The target is a DUF1871 domain-containing protein from Bacteroidota, possibly a single domain of it.

Target sequence: MNEELIEKVKQILTEWNPLGDYASEVEDLNNYETEAIDILFYLNKKSSVERINKVMVEIVSDAFGLLDDFEDTLQYAEKIKKSLNE

Starting minibinder sequence: SREEVRELLKQVNALYKEIAIIYANTDLASPEERASYKEQLADFARFIEENDDDDSFSFKLLKRRYNRTAELLEELEAQQEALEAQ

Computed backbone of the complex, before any changes:
Amino acid sequence: MNEELIEKVKQILTEWNPLGDYASEVEDLNNYETEAIDILFYLNKKSSVERINKVMVEIVSDAFGLLDDFEDTLQYAEKIKKSLNE
Amino acid sequence: SREEVRELLKQVNALYKEIAIIYANTDLASPEERASYKEQLADFARFIEENDDDDSFSFKLLKRRYNRTAELLEELEAQQEALEAQ
């Protein structure tokens, strides 16, 4: 786990925007850096997109106390998979 | 105060990041560093206990980040103990 990979995942989470209108509440906390680190903690280069998506959604839902009903999240899990294999 | 909670959030996030990187990379953390982590967590726990009636988004986030960081420190301690036994 290194700073470059953390930044890539952080940017992917920012594109996803799971907090919606509440996104401003984490701008002074380096946005989703903590969630990116926590997600990467459970992943490796062999992790499937489906596992990445599950880990990503669960970590973010737990971190912010959100309902686990996000739509169309697989596209972001695919980007994370790509980042893991670069 | 909200400002106080936001400052503690920055501190908890930084602590989490430090512990997570050490743990993920299987690095050694000195007894002094580990004692410092425990002391910082104890300070956060006292603040959280003193403000237990705070229902704000920021305070709930602080509690979740504290809980996750405390959990990870327990994992780090177990890892360090296992490394020392080798």
């Amino acid at each position: 786990m290194n700073e470059e990979l953390i930044e890539k995942v952080k940017q992917i989470l920012t594109e996803w925007n799971p907090l919606g209108d509440y996104a401003s509440e984490v701008e002074d906390l380096n946005n989703y850096e903590t969630e990116a680190i926590d997600i990467l903690f459970y992943l490796n280069k062999k992790s499937s997109v489906e596992r990445i998506n599950k880990v990503m959604v669960e970590i973010v839902s737990d971190a912010f106390g959100l309902l686990d009903d996000f739509e169309d999240t697989l596209q972001y899990a695919e980007k994370i998979k790509k980042s893991l294999n670069e | 105060s909200r400002e106080e909670v936001r400052e503690l959030l920055k501190q908890v996030n930084a602590l989490y990041k430090e512990i997570a990187i050490i743990y993920a990379n299987t690095d050694l953390a000195s007894p002094e560093e580990r004692a410092s982590y425990k002391e910082q967590l104890a300070d956060f726990a006292r603040f959280i206990e003193e403000n237990d009636d705070d229902d704000s988004f920021s305070f709930k986030l602080l509690k979740r980040r504290y809980n996750r960081t405390a959990e990870l420190l327990e994992e780090l301690e177990a890892q360090q103990e296992a490394l020392e036994a080798q």

All structures and binding effects here are computed rather than measured, and may be mistaken.

## Round 1: Four positions

The binder receives R2M, K10R, Y16T and R68Y. Its Arg2 pairs with target Glu25, Lys10 touches Asp28, Tyr16 lies against Thr34, Ile37 and Asp38, and Arg68 bonds with Asp38 and Tyr42. For this variant, predicted affinity falls sharply. No reliable binding geometry emerges, and no single mutation can be blamed.

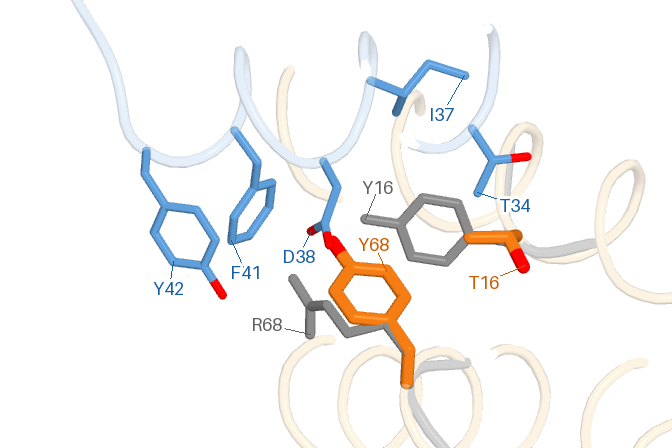
R68Y and Y16T are overlaid on the earlier pose near Thr34, Ile37, Asp38 and Tyr42, with old side chains gray, new ones orange and target residues blue. Throughout, dashed lines are the polar contacts of just the one model drawn; only those that persist from model to model count as bonds in the text.

## Round 2: Four arginines

R6K, R64N, R65K and R68Y replace arginines that contact, respectively, the target's Glu25, Asp28 and Leu29; Ala63; Thr34 and Glu35; and Asp38 and Tyr42. The prediction is greatly reduced binding. The complex cannot be modelled with confidence, perhaps because less positive charge faces an acidic surface.

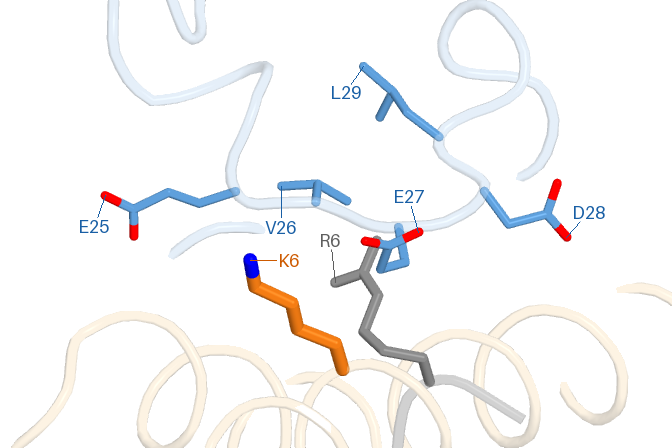
R6K is shown with target residues Glu25 to Leu29.

## Round 3: Glutamate at 16

Y16E replaces the binder ring that rests on target Thr34, Ile37 and Asp38 and hydrogen-bonds to the last. In short, much worse binding is expected. No credible pose remains: glutamate probably sacrifices the packing while bringing a negative charge up to Asp38.

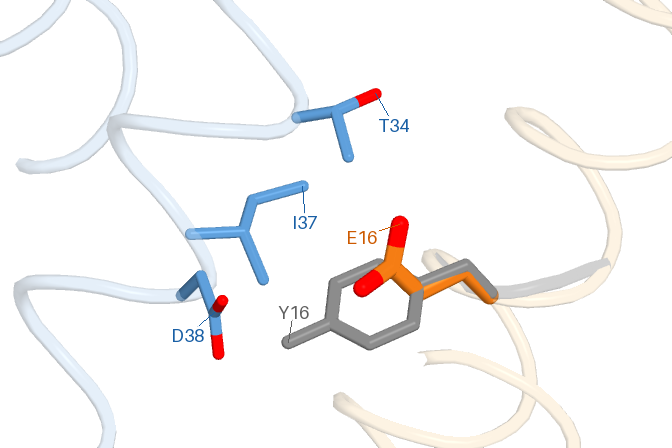
Y16E is overlaid on the earlier pose beside target Thr34, Ile37 and Asp38.

## Round 4: Phenylalanine at 16

Y16F removes only the hydroxyl of that tyrosine, its hydrogen-bonding link to target Asp38. Predicted affinity rises, and the variant becomes the incumbent. Phe16 still covers Thr34, Ile37 and Asp38, suggesting that the ring matters more than the bond. Elsewhere, binder Arg2 and Arg6 release target Glu25, and Asn13 gains a hydrogen bond to Asp28.

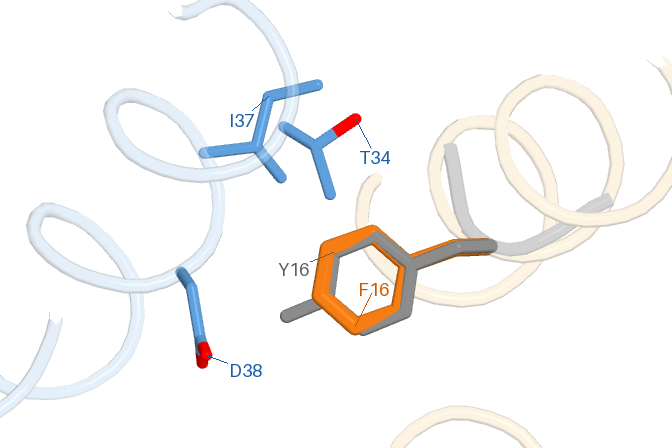
Y16F is shown with target Thr34, Ile37 and Asp38.

## Round 5: Position 6

R6K changes a binder arginine that now forms a salt bridge with target Glu27. The mutation is predicted to do little to binding and is not kept. Lysine makes the same bridge, so either positive side chain seems adequate.

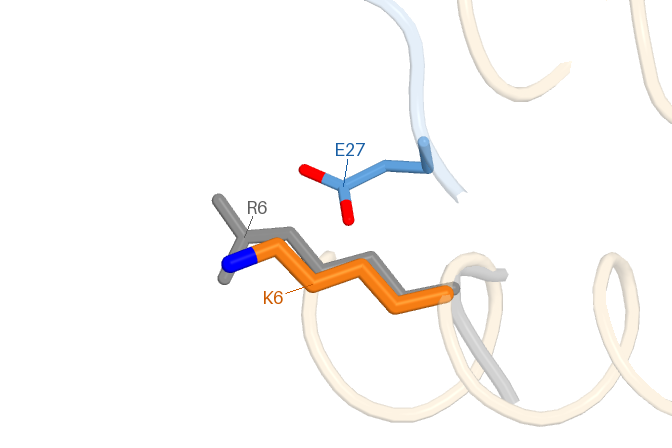
R6K is shown with target Glu27.

## Round 6: Position 84

E84L alters a residue near the binder's C-terminus with no lasting target contact. The expected result is essentially unchanged binding, and the incumbent stays. Leucine likewise stays clear of the target, which probably explains the indifference.

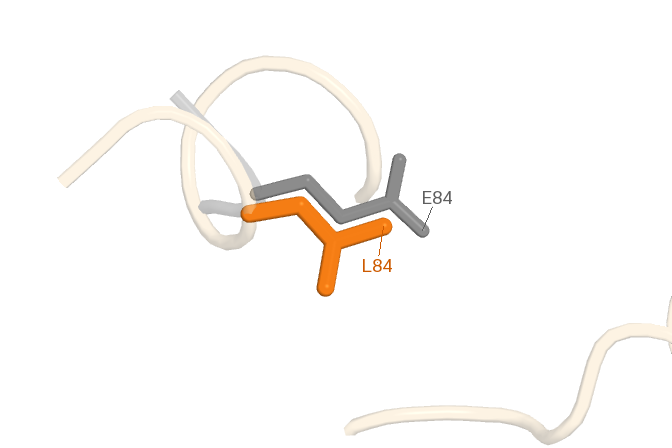
E84L is shown with no target residue close enough to draw.

## Round 7: Position 10

K10E reverses the charge of a binder residue resting against target Asp28. Predicted affinity falls, and the mutation is discarded. Glu10 holds no contact, and binder Asn13 also loses its bond to Asp28. Repulsion between the carboxylates is a plausible cause.

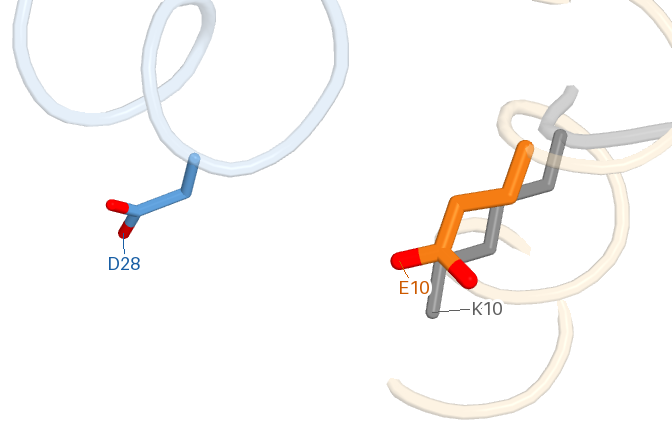
K10E is shown with target Asp28.

## Round 8: Four positions

K17R, F57I, L61Y and R68E are combined. Binder Lys17 pairs with target Glu3 and Glu33, Phe57 and Leu61 both touch Phe64, and Arg68 holds Asp38 and Tyr42. The prediction is a severe loss of binding, with no dependable pose. Placing glutamate opposite Asp38 is one suspect, though it is not tested alone.

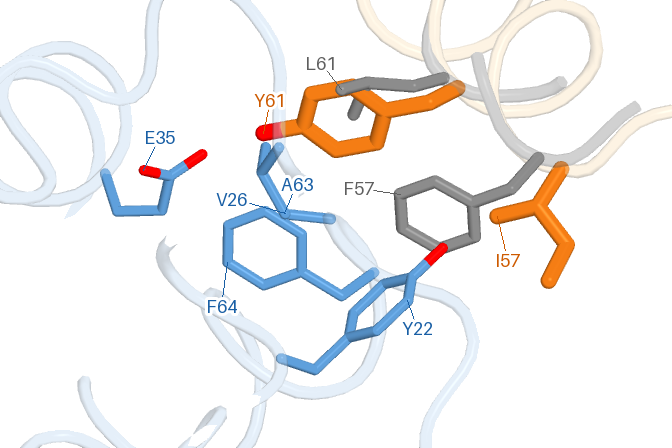
L61Y and F57I are overlaid on the earlier pose near target Tyr22, Val26 and Phe64.

## Round 9: Position 9

L9M replaces a first-helix leucine lying against target Glu27. Binding is expected to be about the same, so Leu9 is retained. Methionine, similarly nonpolar, takes over the contact, and nearby gains and losses apparently cancel.

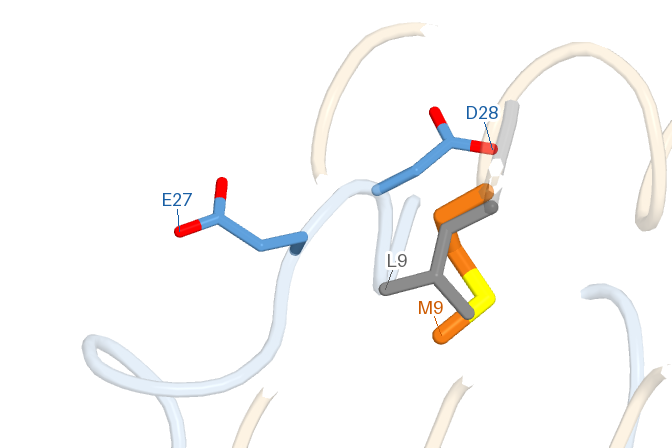
L9M is shown with target Glu27 and Asp28.

## Round 10: Position 68

R68T removes the third-helix arginine that forms a salt bridge with target Asp38 and a hydrogen bond with Tyr42. Predicted affinity drops steeply, and the incumbent stands. Threonine only grazes Asp38, presumably lacking both the reach and the charge. This isolated loss may help explain the earlier combinations that replace Arg68.

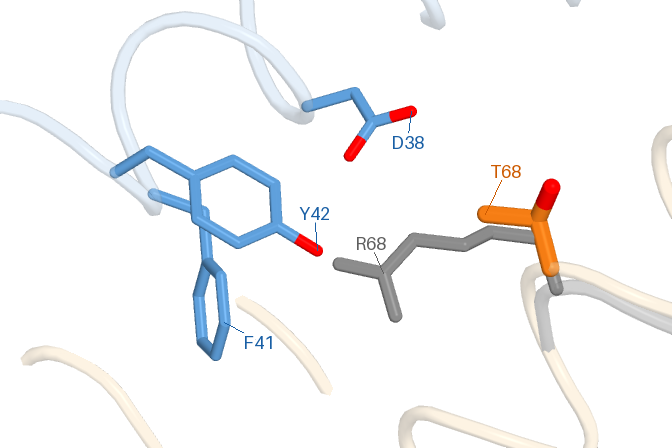
R68T is shown with target Asp38, Phe41 and Tyr42.

## Round 11: Position 24

A24L enlarges a binder residue touching target Met1. No appreciable effect on binding is predicted, and alanine stays. Leucine also reaches Phe41, while binder Arg2 and Arg6 return to Glu25. There seems to be room for bulk here, but little reward.

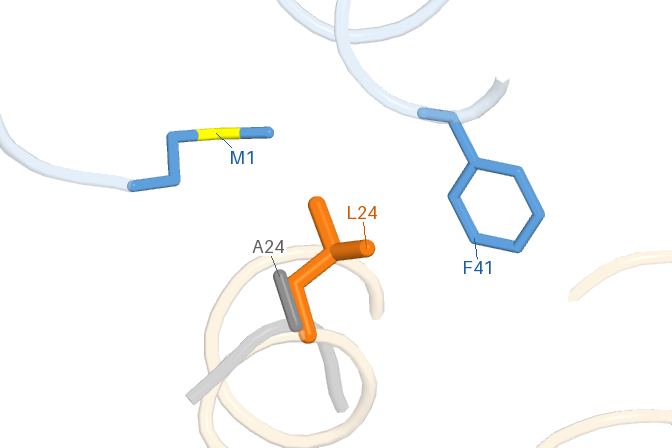
A24L is shown with target Met1 and Phe41.

## Round 12: Four positions

R6K, N13R, F16L and R68H alter the binder's contacts with, respectively, target Glu27; Asp28 and Thr34; Thr34, Ile37 and Asp38; and Asp38 and Tyr42. Much weaker binding is expected. Arg13 gains salt bridges to Asp28 and Glu33, but Lys6 and Leu16 make only glancing contact, and His68 keeps just a hydrogen bond and packing with Asp38. The new bridges apparently cannot offset these losses.

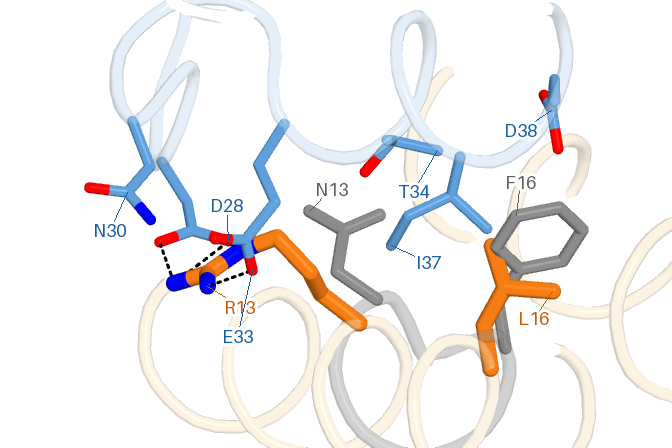
N13R and F16L are shown with target Asp28, Glu33, Thr34, Ile37 and Asp38.

## Round 13: Four positions

R6Y, N13H, F16K and F57V come together. The first three sites hold the contacts just described, and binder Phe57 rests on target Tyr22, Val26 and Phe64. Predicted affinity falls far below the incumbent's. Lys16 pairs with Asp38 and His13 bonds to Glu33 and Thr34, but Tyr6 forms no salt bridge and Val57 loses touch with the target. Giving up the phenylalanines may be costly even with Arg68 intact.

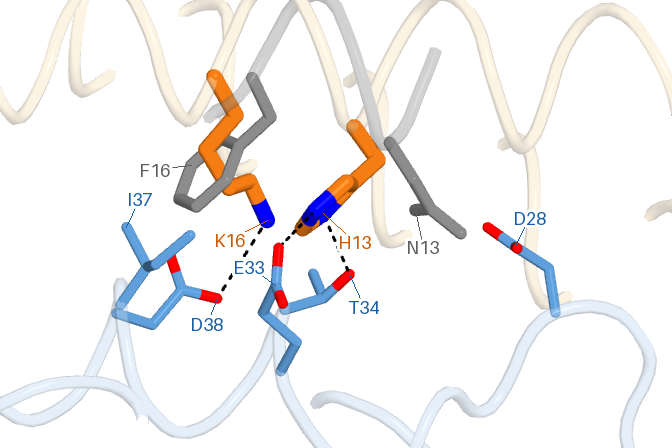
F16K and N13H are shown with target Asp28, Glu33, Thr34, Ile37 and Asp38.

## Round 14: Position 79

Q79W changes a third-helix glutamine with no persistent target contact. The mutation is predicted to enhance binding and joins Y16F in the incumbent. Tryptophan makes no steady contact either. Binder Arg2 and Arg6 regain target Glu25, but they also do so in round 11 without benefit, so the contacts leave this gain unexplained.

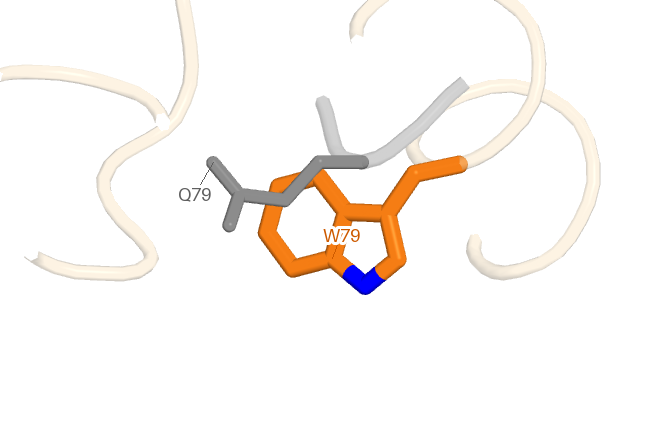
Q79W is shown with no target residue close enough to draw.

## Round 15: Four positions

N25Y, S58K, R64F and R68Y are introduced. Binder Asn25 bonds to the backbone of target Met1, Ser58 brushes Glu25, Arg64 touches Ala63, and Arg68 engages Asp38 and Tyr42. Far poorer binding is expected, and the variant is dropped. It yields no trustworthy pose; losing Arg68 could suffice, though the other mutations may contribute.

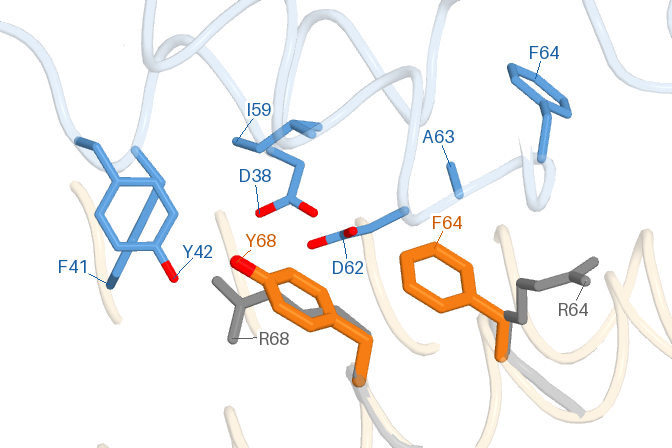
R68Y and R64F are overlaid on the earlier pose near target Asp38, Tyr42, Ala63 and Phe64.

## Round 16: Four positions

S1N, R6K, S58L and L61V are combined. Binder Ser1 has no stable contact, Arg6 engages target Glu25, Asp28 and Leu29, Ser58 skims Glu25, and Leu61 touches Phe64. Predicted affinity rises, and all four are kept. Asn1 remains free, Lys6 pairs with Asp28, Leu58 lies against Asp28 and Leu29, and Val61 meets Leu29 and Phe64. Better burial of Leu29 is a plausible reason, but no mutation can be credited individually.

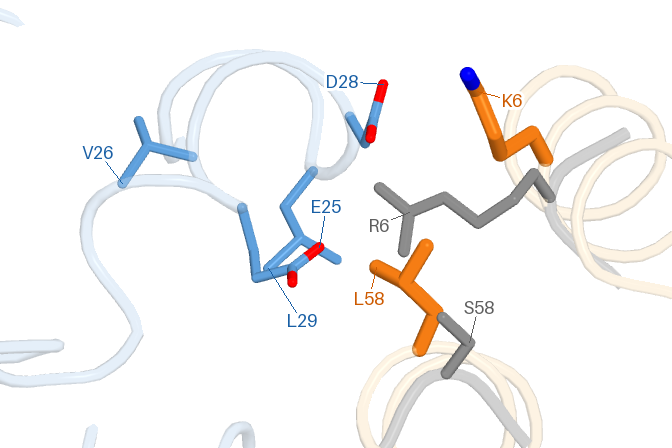
R6K and S58L are shown with target Glu25, Val26, Asp28 and Leu29.

## What the predictions favor

The best design carries S1N, R6K, Y16F, S58L, L61V and Q79W. Its interface is modelled with confidence, and its predicted binding is far better than the starting design's.

Final sequence: NREEVKELLKQVNALFKEIAIIYANTDLASPEERASYKEQLADFARFIEENDDDDSFLFKVLKRRYNRTAELLEELEAWQEALEAQ

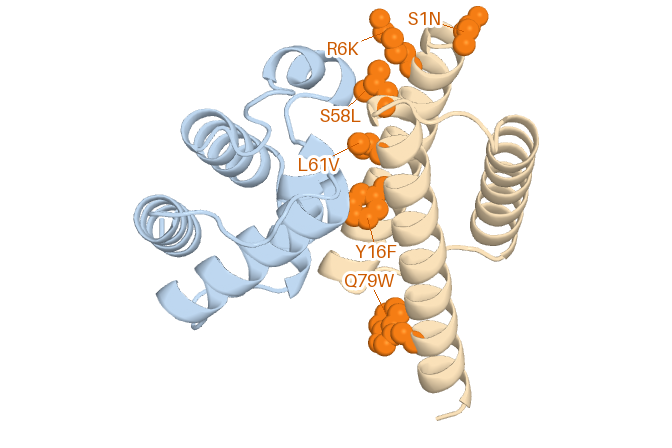
The final complex shows the target in pale blue, the binder in pale orange and the mutated side chains as orange spheres.

The predictions favor nonpolar packing flanked by positive charges. The clearest preferences are phenylalanine at binder position 16, over target Thr34, Ile37 and Asp38, and arginine at 68, reaching Asp38 and Tyr42. On less direct evidence, binder Phe57, Leu58 and Val61 suit the patch around target Leu29 and Phe64, while Tyr23 and Leu72 cover Phe41. Basic residues at binder positions 2, 6, 17 and 65 complement the target's carboxylates, with lysine or arginine serving at 6.

The changes to avoid are glutamate at binder positions 10 and 16, facing the target's aspartates, and replacement of Arg68, which accompanies a large predicted loss every time it is tried.